# A minibinder on the sheet of a Bradyrhizobium DUF2188 protein

The surface this binder covers is a stretch of β-sheet and its adjoining loops on a DUF2188 domain-containing protein from Bradyrhizobium. Aromatic and aliphatic side chains lie among charged ones, and the binder, a helical protein of 87 residues, sits across them.

Target sequence: MSQQYRAYLIGENGVFRSAEAFEAPSDESALSFARQFARHGKVEVWQLGRKIAVLDSEQSPPPPPSARSGPILTRQ

Starting binder: SVERFISIIVKYLMKNADKFKNAEEAFRAFKKKFPKEVAKRKKPELLFHTFGEIYVIISKMKKGIDVEIQKRKLKDLIDYAIEAFNQ

In silico complex, binder last:
């Protein structure tokens, strides 16, 4: 069952630009889809009142995995 | 209620959105005018994002840009935000 997400696009100067509403079957799928929006600034991905993640521009290294068994990037 | 709060945001921006250069300026002014309503919200990041989205929609409507599309987006956003803030 798919869920509705919103990607909030924040410009390089920190100014709010827009939001993209989309549907995805899971948080992981939603983040994979939303990465296309992060090329020119930060993208915050939310599902209703739940903050899923913040995606920075691809120039920034990914955050390190948690010392606990947190998620790890599986596709490079 | 959340519905009333969102109505306050929409009314404020319909009257005032053209006075600001961006959503951040508008939000600072809104918080100054309605500090108690803003303080009642538990999710300040969601509030800023919802406010910013309403600001962009209303700004386009006031400029006559894609007005019918923006009206539909606003209605959909209001319904979504009511649910999001009630979680």
């Amino acid at each position: 069952m798919s869920q509705q997400y919103r990607a909030y696009l924040i410009g390089e100067n920190g100014v709010f630009r827009s939001a993209e509403a989309f549907e995805a079957p899971s948080d992981e799928s939603a983040l994979s889809f939303a990465r296309q929006f992060a090329r020119h600034g930060k993208v915050e991905v939310w599902q209703l009142g739940r903050k899923i993640a913040v995606l920075d521009s691809e120039q920034s290294p990914p955050p390190p995995p948690s010392a606990r068994s947190g998620p790890i990037l599986t596709r490079q | 209620s959340v519905e009333r709060f969102i109505s306050i945001i929409v009314k404020y921006l319909m009257k005032n959105a053209d006075k600001f250069k961006n959503a951040e300026e508008a939000f600072r002014a809104f918080k100054k005018k309605f500090p108690k309503e803003v303080a009642k919200r538990k999710k300040p990041e969601l509030l800023f994002h919802t406010f910013g989205e309403i600001y962009v929609i209303i700004s386009k409507m006031k400029k006559g840009i894609d007005v019918e599309i923006q009206k539909r987006k606003l209605k959909d956003l209001i319904d979504y935000a009511i649910e999001a803030f009630n979680q």

In the starting model, the binder's helix 4 crosses target Y8, E44 and W46, the start of helix 2 meets target V15 and F16, and helix 5 covers target L48. Every structure and every effect on binding here comes from computation, with nothing measured at the bench. Each step makes one mutation in the template, meaning the best design so far.

## Step 1: H to N at position 49

With this mutation, the binder shows a predicted gain in affinity over the starting design. H49, on helix 4, lies against target Y8, E44 and W46 and hydrogen bonds to E44. Asparagine keeps that bond and the Y8 contact, while binder F48 now reaches target F16. A smaller polar group may simply fit this spot better. N49 enters the template.

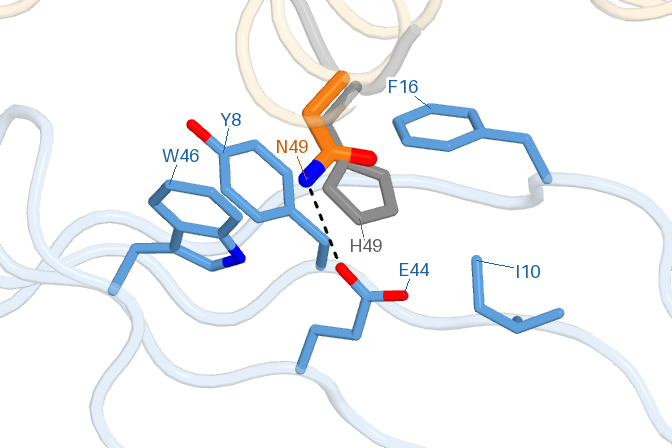
H to N at position 49, with the old side chain in gray, the new one in orange, and target Y8, F16, E44 and W46 in blue. Throughout, dashed lines are the polar contacts of just the one model drawn; a bond that most other predictions lack is treated as absent in the text.

## Step 2: E to W at position 53

Relative to the template, the tryptophan variant is expected to bind far worse. E53 forms a salt bridge with target R6 and touches target A19. The variant cannot be placed reliably on the target, so I can only infer that losing the charge pair, adding a bulky ring, or both are responsible. E53 stays.

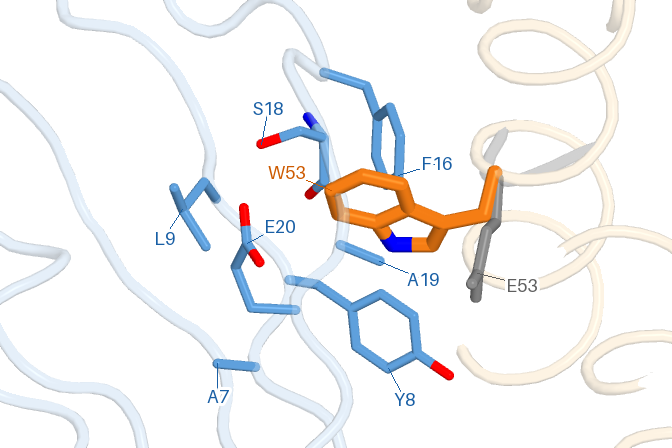
E to W at position 53, overlaid on the template's pose near target Y8, F16 and A19.

## Step 3: R to D at position 72

This mutation leaves predicted binding essentially unchanged. Neither side chain makes a lasting contact with the target from this part of helix 5, which probably explains why even a charge reversal is tolerated. The template keeps R72.

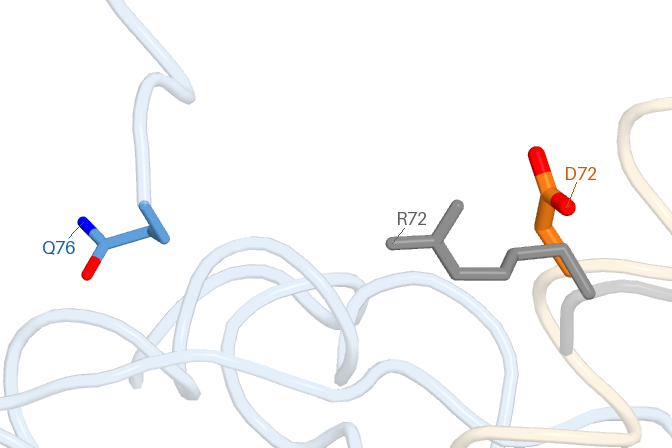
R to D at position 72, shown with target Q76.

## Step 4: Y to R at position 80

After this change, the binder shows a large loss in computed affinity. Y80 rests against target Q4, R6 and L48 and hydrogen bonds to the L48 backbone. The variant has no trustworthy pose, but arginine would replace a broad ring with a flexible chain and put a positive charge beside target R6. Y80 is retained.

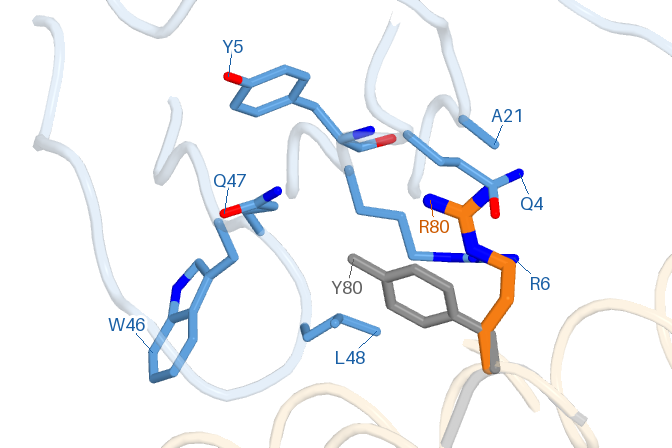
Y to R at position 80, overlaid on the template's pose near target Q4, R6 and L48.

## Step 5: N to E at position 49

Compared with the template, the glutamate variant is predicted to bind far worse. N49 touches target Y8 and hydrogen bonds to target E44. A carboxylate cannot donate that bond and would face another acid, a plausible cause, although the model settles on no clear arrangement for this complex. N49 remains.

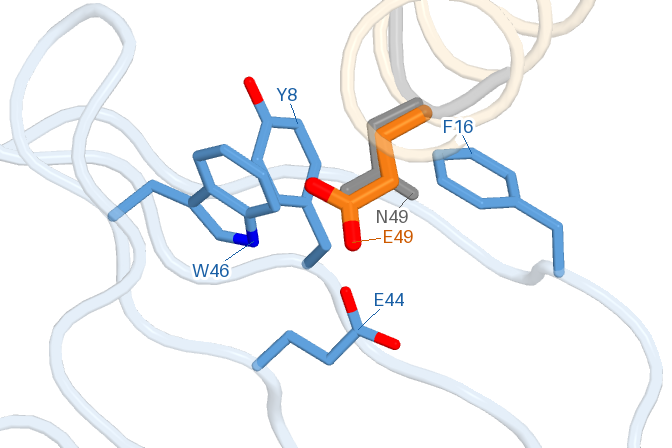
N to E at position 49, overlaid on the template's pose near target Y8, E44 and W46.

## Step 6: A to L at position 23

Leucine here weakens modelled binding. Both residues touch target F16 from helix 2, but with leucine the neighbouring binder E24 loses its contact with target V15 and its hydrogen bond to the F16 backbone. Binder E53 gains packing and a hydrogen bond with target Y8, evidently too little to compensate. The extra bulk seems to unseat this end of the helix, and A23 stays.

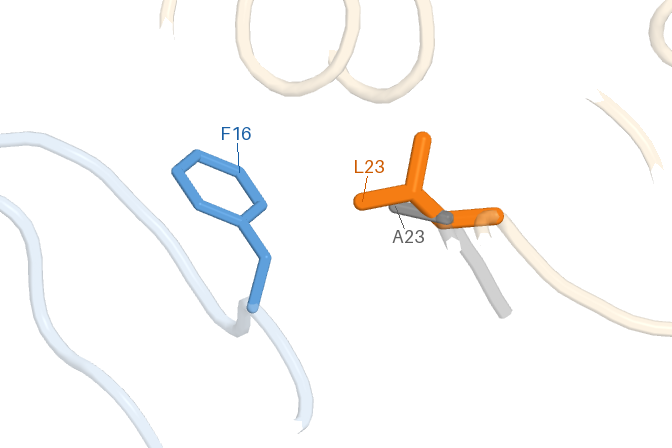
A to L at position 23, beside target F16.

## Step 7: K to N at position 43

With asparagine in this loop, the binder gains predicted affinity over the template. K43 only grazes target G49, whereas N43 hydrogen bonds to its backbone, and binder L46 now packs against that glycine too. The benefit could come from the bond or from a shorter, uncharged side chain letting the loop settle closer. N43 is carried forward with N49.

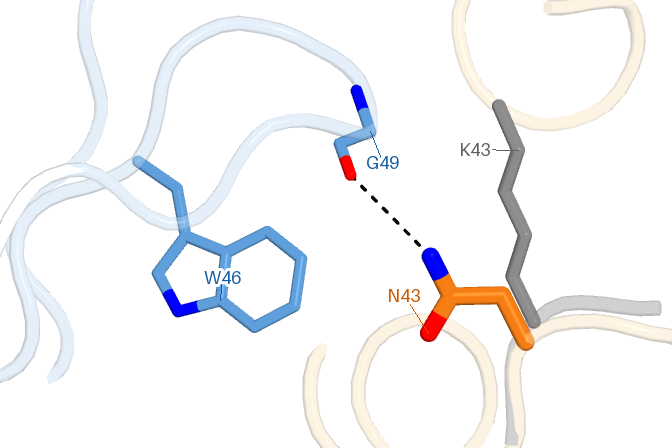
K to N at position 43, beside target W46 and G49.

## Step 8: V to L at position 56

Against the new template, the leucine variant is expected to bind worse. V56 sits against target F16, and leucine keeps that contact while also reaching target S18. The contacts alone do not explain the loss, though the compact valine may suit the space better. V56 is kept.

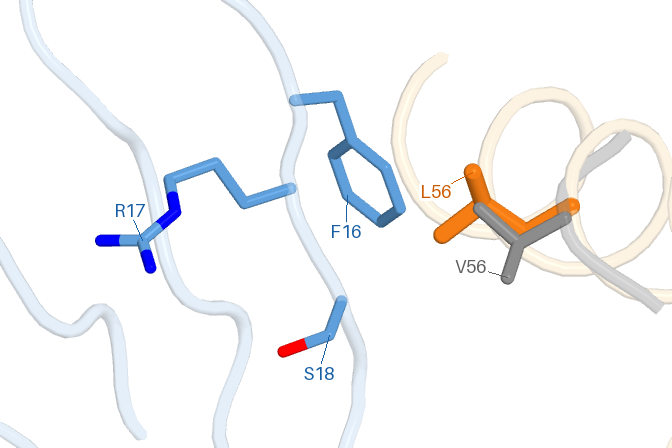
V to L at position 56, with target F16, R17 and S18.

## Step 9: A to L at position 23, alongside N43

On this template, leucine greatly weakens predicted binding. It packs against target F16, which alanine only brushes here, while binder N43 picks up target W46 and binder E53 picks up F16. Yet binder E24 again loses its hydrogen bond to the F16 backbone, suggesting that the bond is worth more than the added packing. Alanine remains.

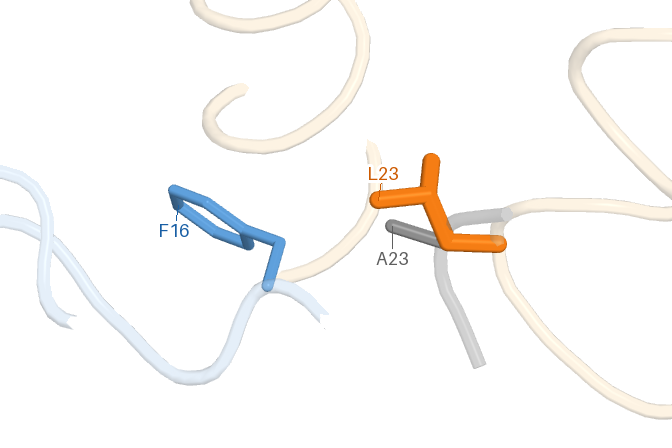
A to L at position 23, shown with target F16.

## Step 10: E to I at position 24

After this mutation, computed affinity falls far below the template's. Isoleucine touches target V15 as glutamate does, but its hydrocarbon side chain cannot hydrogen bond to the backbone of target F16. That missing bond is the likeliest cause, and the template is unchanged.

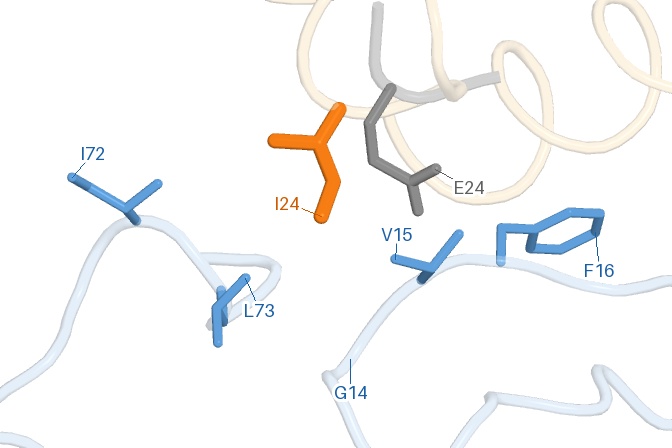
E to I at position 24, with target G14, V15 and F16.

## Step 11: E to N at position 24

Relative to the template, the asparagine variant is predicted to bind better. It keeps the contact with target V15 and the bond to the target F16 backbone, and adds a bond to the backbone of target G14. Binder N43 also comes against target W46. An amide can both donate and accept hydrogen bonds, which probably suits exposed backbone better than a carboxylate that only accepts. N24 joins the template.

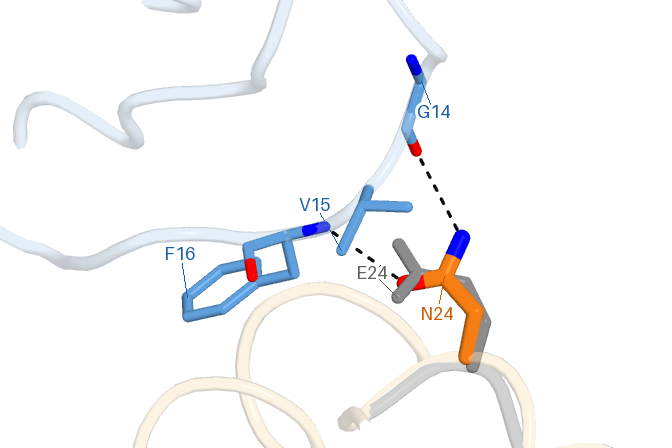
E to N at position 24, with target G14, V15 and F16.

## Step 12: N to S at position 43

Serine leaves modelled binding about where it is. N43 lies against target W46 and bonds to the target G49 backbone, while serine merely skims W46. That bond therefore looks dispensable, and the gain in step 7 may owe more to removing the long, charged lysine. The template keeps N43.

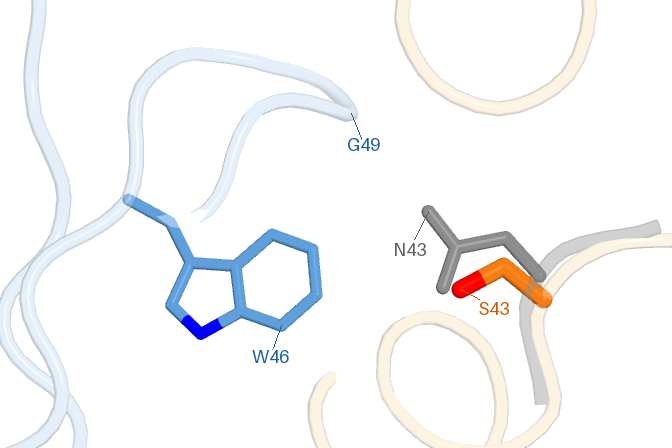
N to S at position 43, beside target W46 and G49.

## Step 13: N to V at position 24

With valine, the binder suffers a large predicted loss of affinity. The contact with target V15 survives, but the backbone bonds to target G14 and F16 disappear, and binder A23 comes away from F16. As with isoleucine, hydrophobic contact seems a poor substitute for hydrogen bonding to this loop. N24 stays.

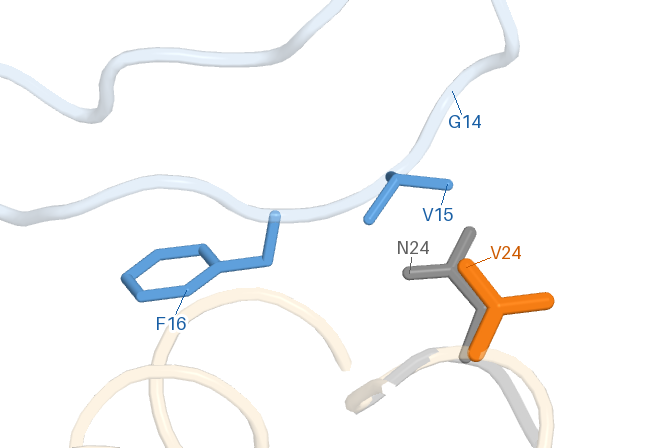
N to V at position 24, with target G14, V15 and F16.

## Step 14: A to M at position 23

The methionine variant is expected to bind far worse than the template. Like alanine it touches target F16, but binder N22 loses target V15 and binder N24 loses its bond to the F16 backbone. Even a flexible large side chain appears to push its neighbours off the loop, much as leucine does. A23 is retained.

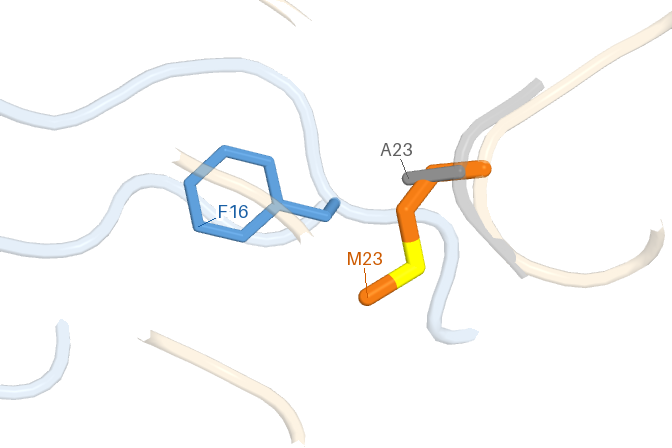
A to M at position 23 beside target F16, with the template overlaid on the variant's pose.

## Step 15: E to M at position 45

This mutation weakens computed binding. E45 lies against target W46 and forms a salt bridge with target K51, despite sitting near the like charge of target E44. Methionine keeps only the W46 contact, so the salt bridge apparently outweighs the repulsion. E45 stays.

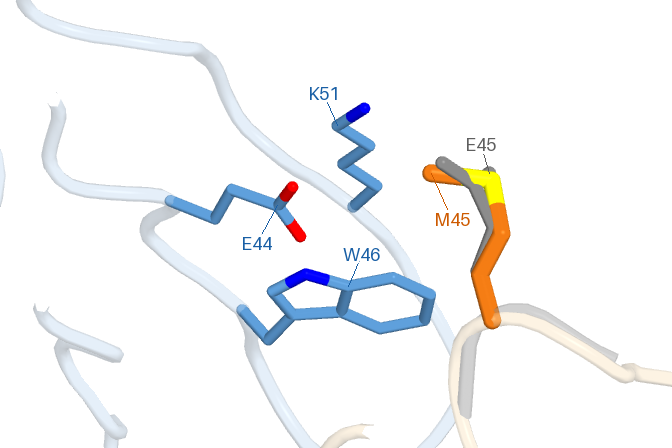
E to M at position 45, with target E44, W46 and K51.

## Step 16: F to Q at position 48

After this change, predicted affinity is roughly level with the template's. F48 touches target F16, whereas glutamine finds no stable partner on the target. The aromatic contact seems to add little, which makes it an unlikely source of the gain in step 1. The template keeps F48.

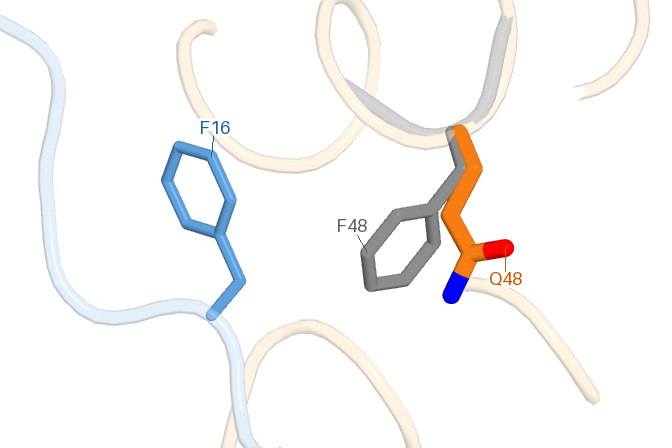
F to Q at position 48, shown with target F16.

## Step 17: N to E at position 49, alongside N24 and N43

Relative to this template, the glutamate variant is predicted to bind worse. This time the complex can be read: E49 still touches target Y8, but the hydrogen bond to target E44 gives way to a close approach of two negative charges. That supports the repulsion inferred in step 5, and N49 stays.

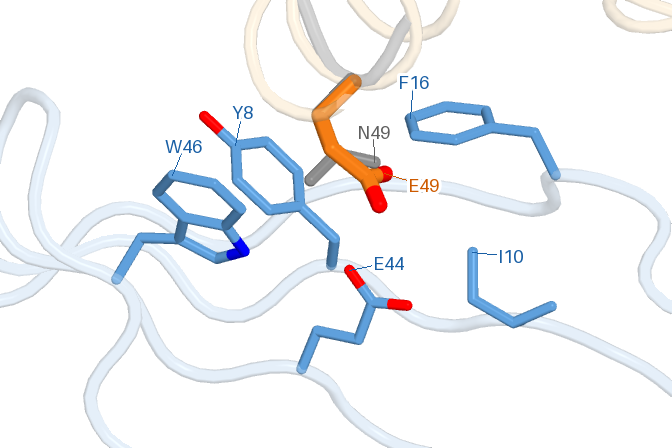
N to E at position 49, with target Y8, F16, E44 and W46.

## What this target wants from a binder

The best design in the series carries E to N at position 24, K to N at position 43 and H to N at position 49. It is predicted to bind far better than the starting design, and its interface is modelled with confidence.

Final binder: SVERFISIIVKYLMKNADKFKNANEAFRAFKKKFPKEVAKRKNPELLFNTFGEIYVIISKMKKGIDVEIQKRKLKDLIDYAIEAFNQ

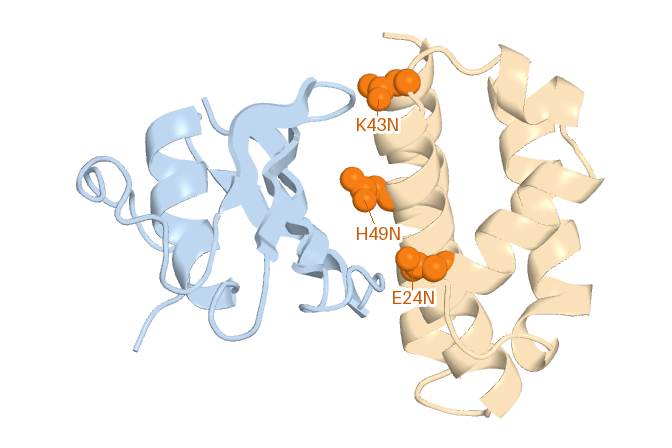
The whole final complex, with the target in pale blue, the binder in pale orange and the side chains that differ from the start as orange spheres.

At the target loop from G14 to F16, the predictions favor hydrogen bonds to the backbone. Asparagine is the best residue tried at binder position 24, where isoleucine and valine are both very costly. Binder position 23 should stay small, since leucine and methionine each disrupt the neighbouring bond, and valine is preferred to leucine at position 56.

Across the sheet, they favor matched polarity: a small neutral amide at binder position 49 facing target E44, glutamate at 45 for target K51, and glutamate at 53 for target R6. An acid at 49, methionine at 45 and tryptophan at 53 are best avoided.

Around target L48 and G49, they favor tyrosine over arginine at binder position 80, and a short, neutral polar residue, asparagine or serine, at 43. Binder E83, A84 and Q87 also cover target L48 but are untested here, while binder positions 48 and 72 each tolerate the one substitution tried.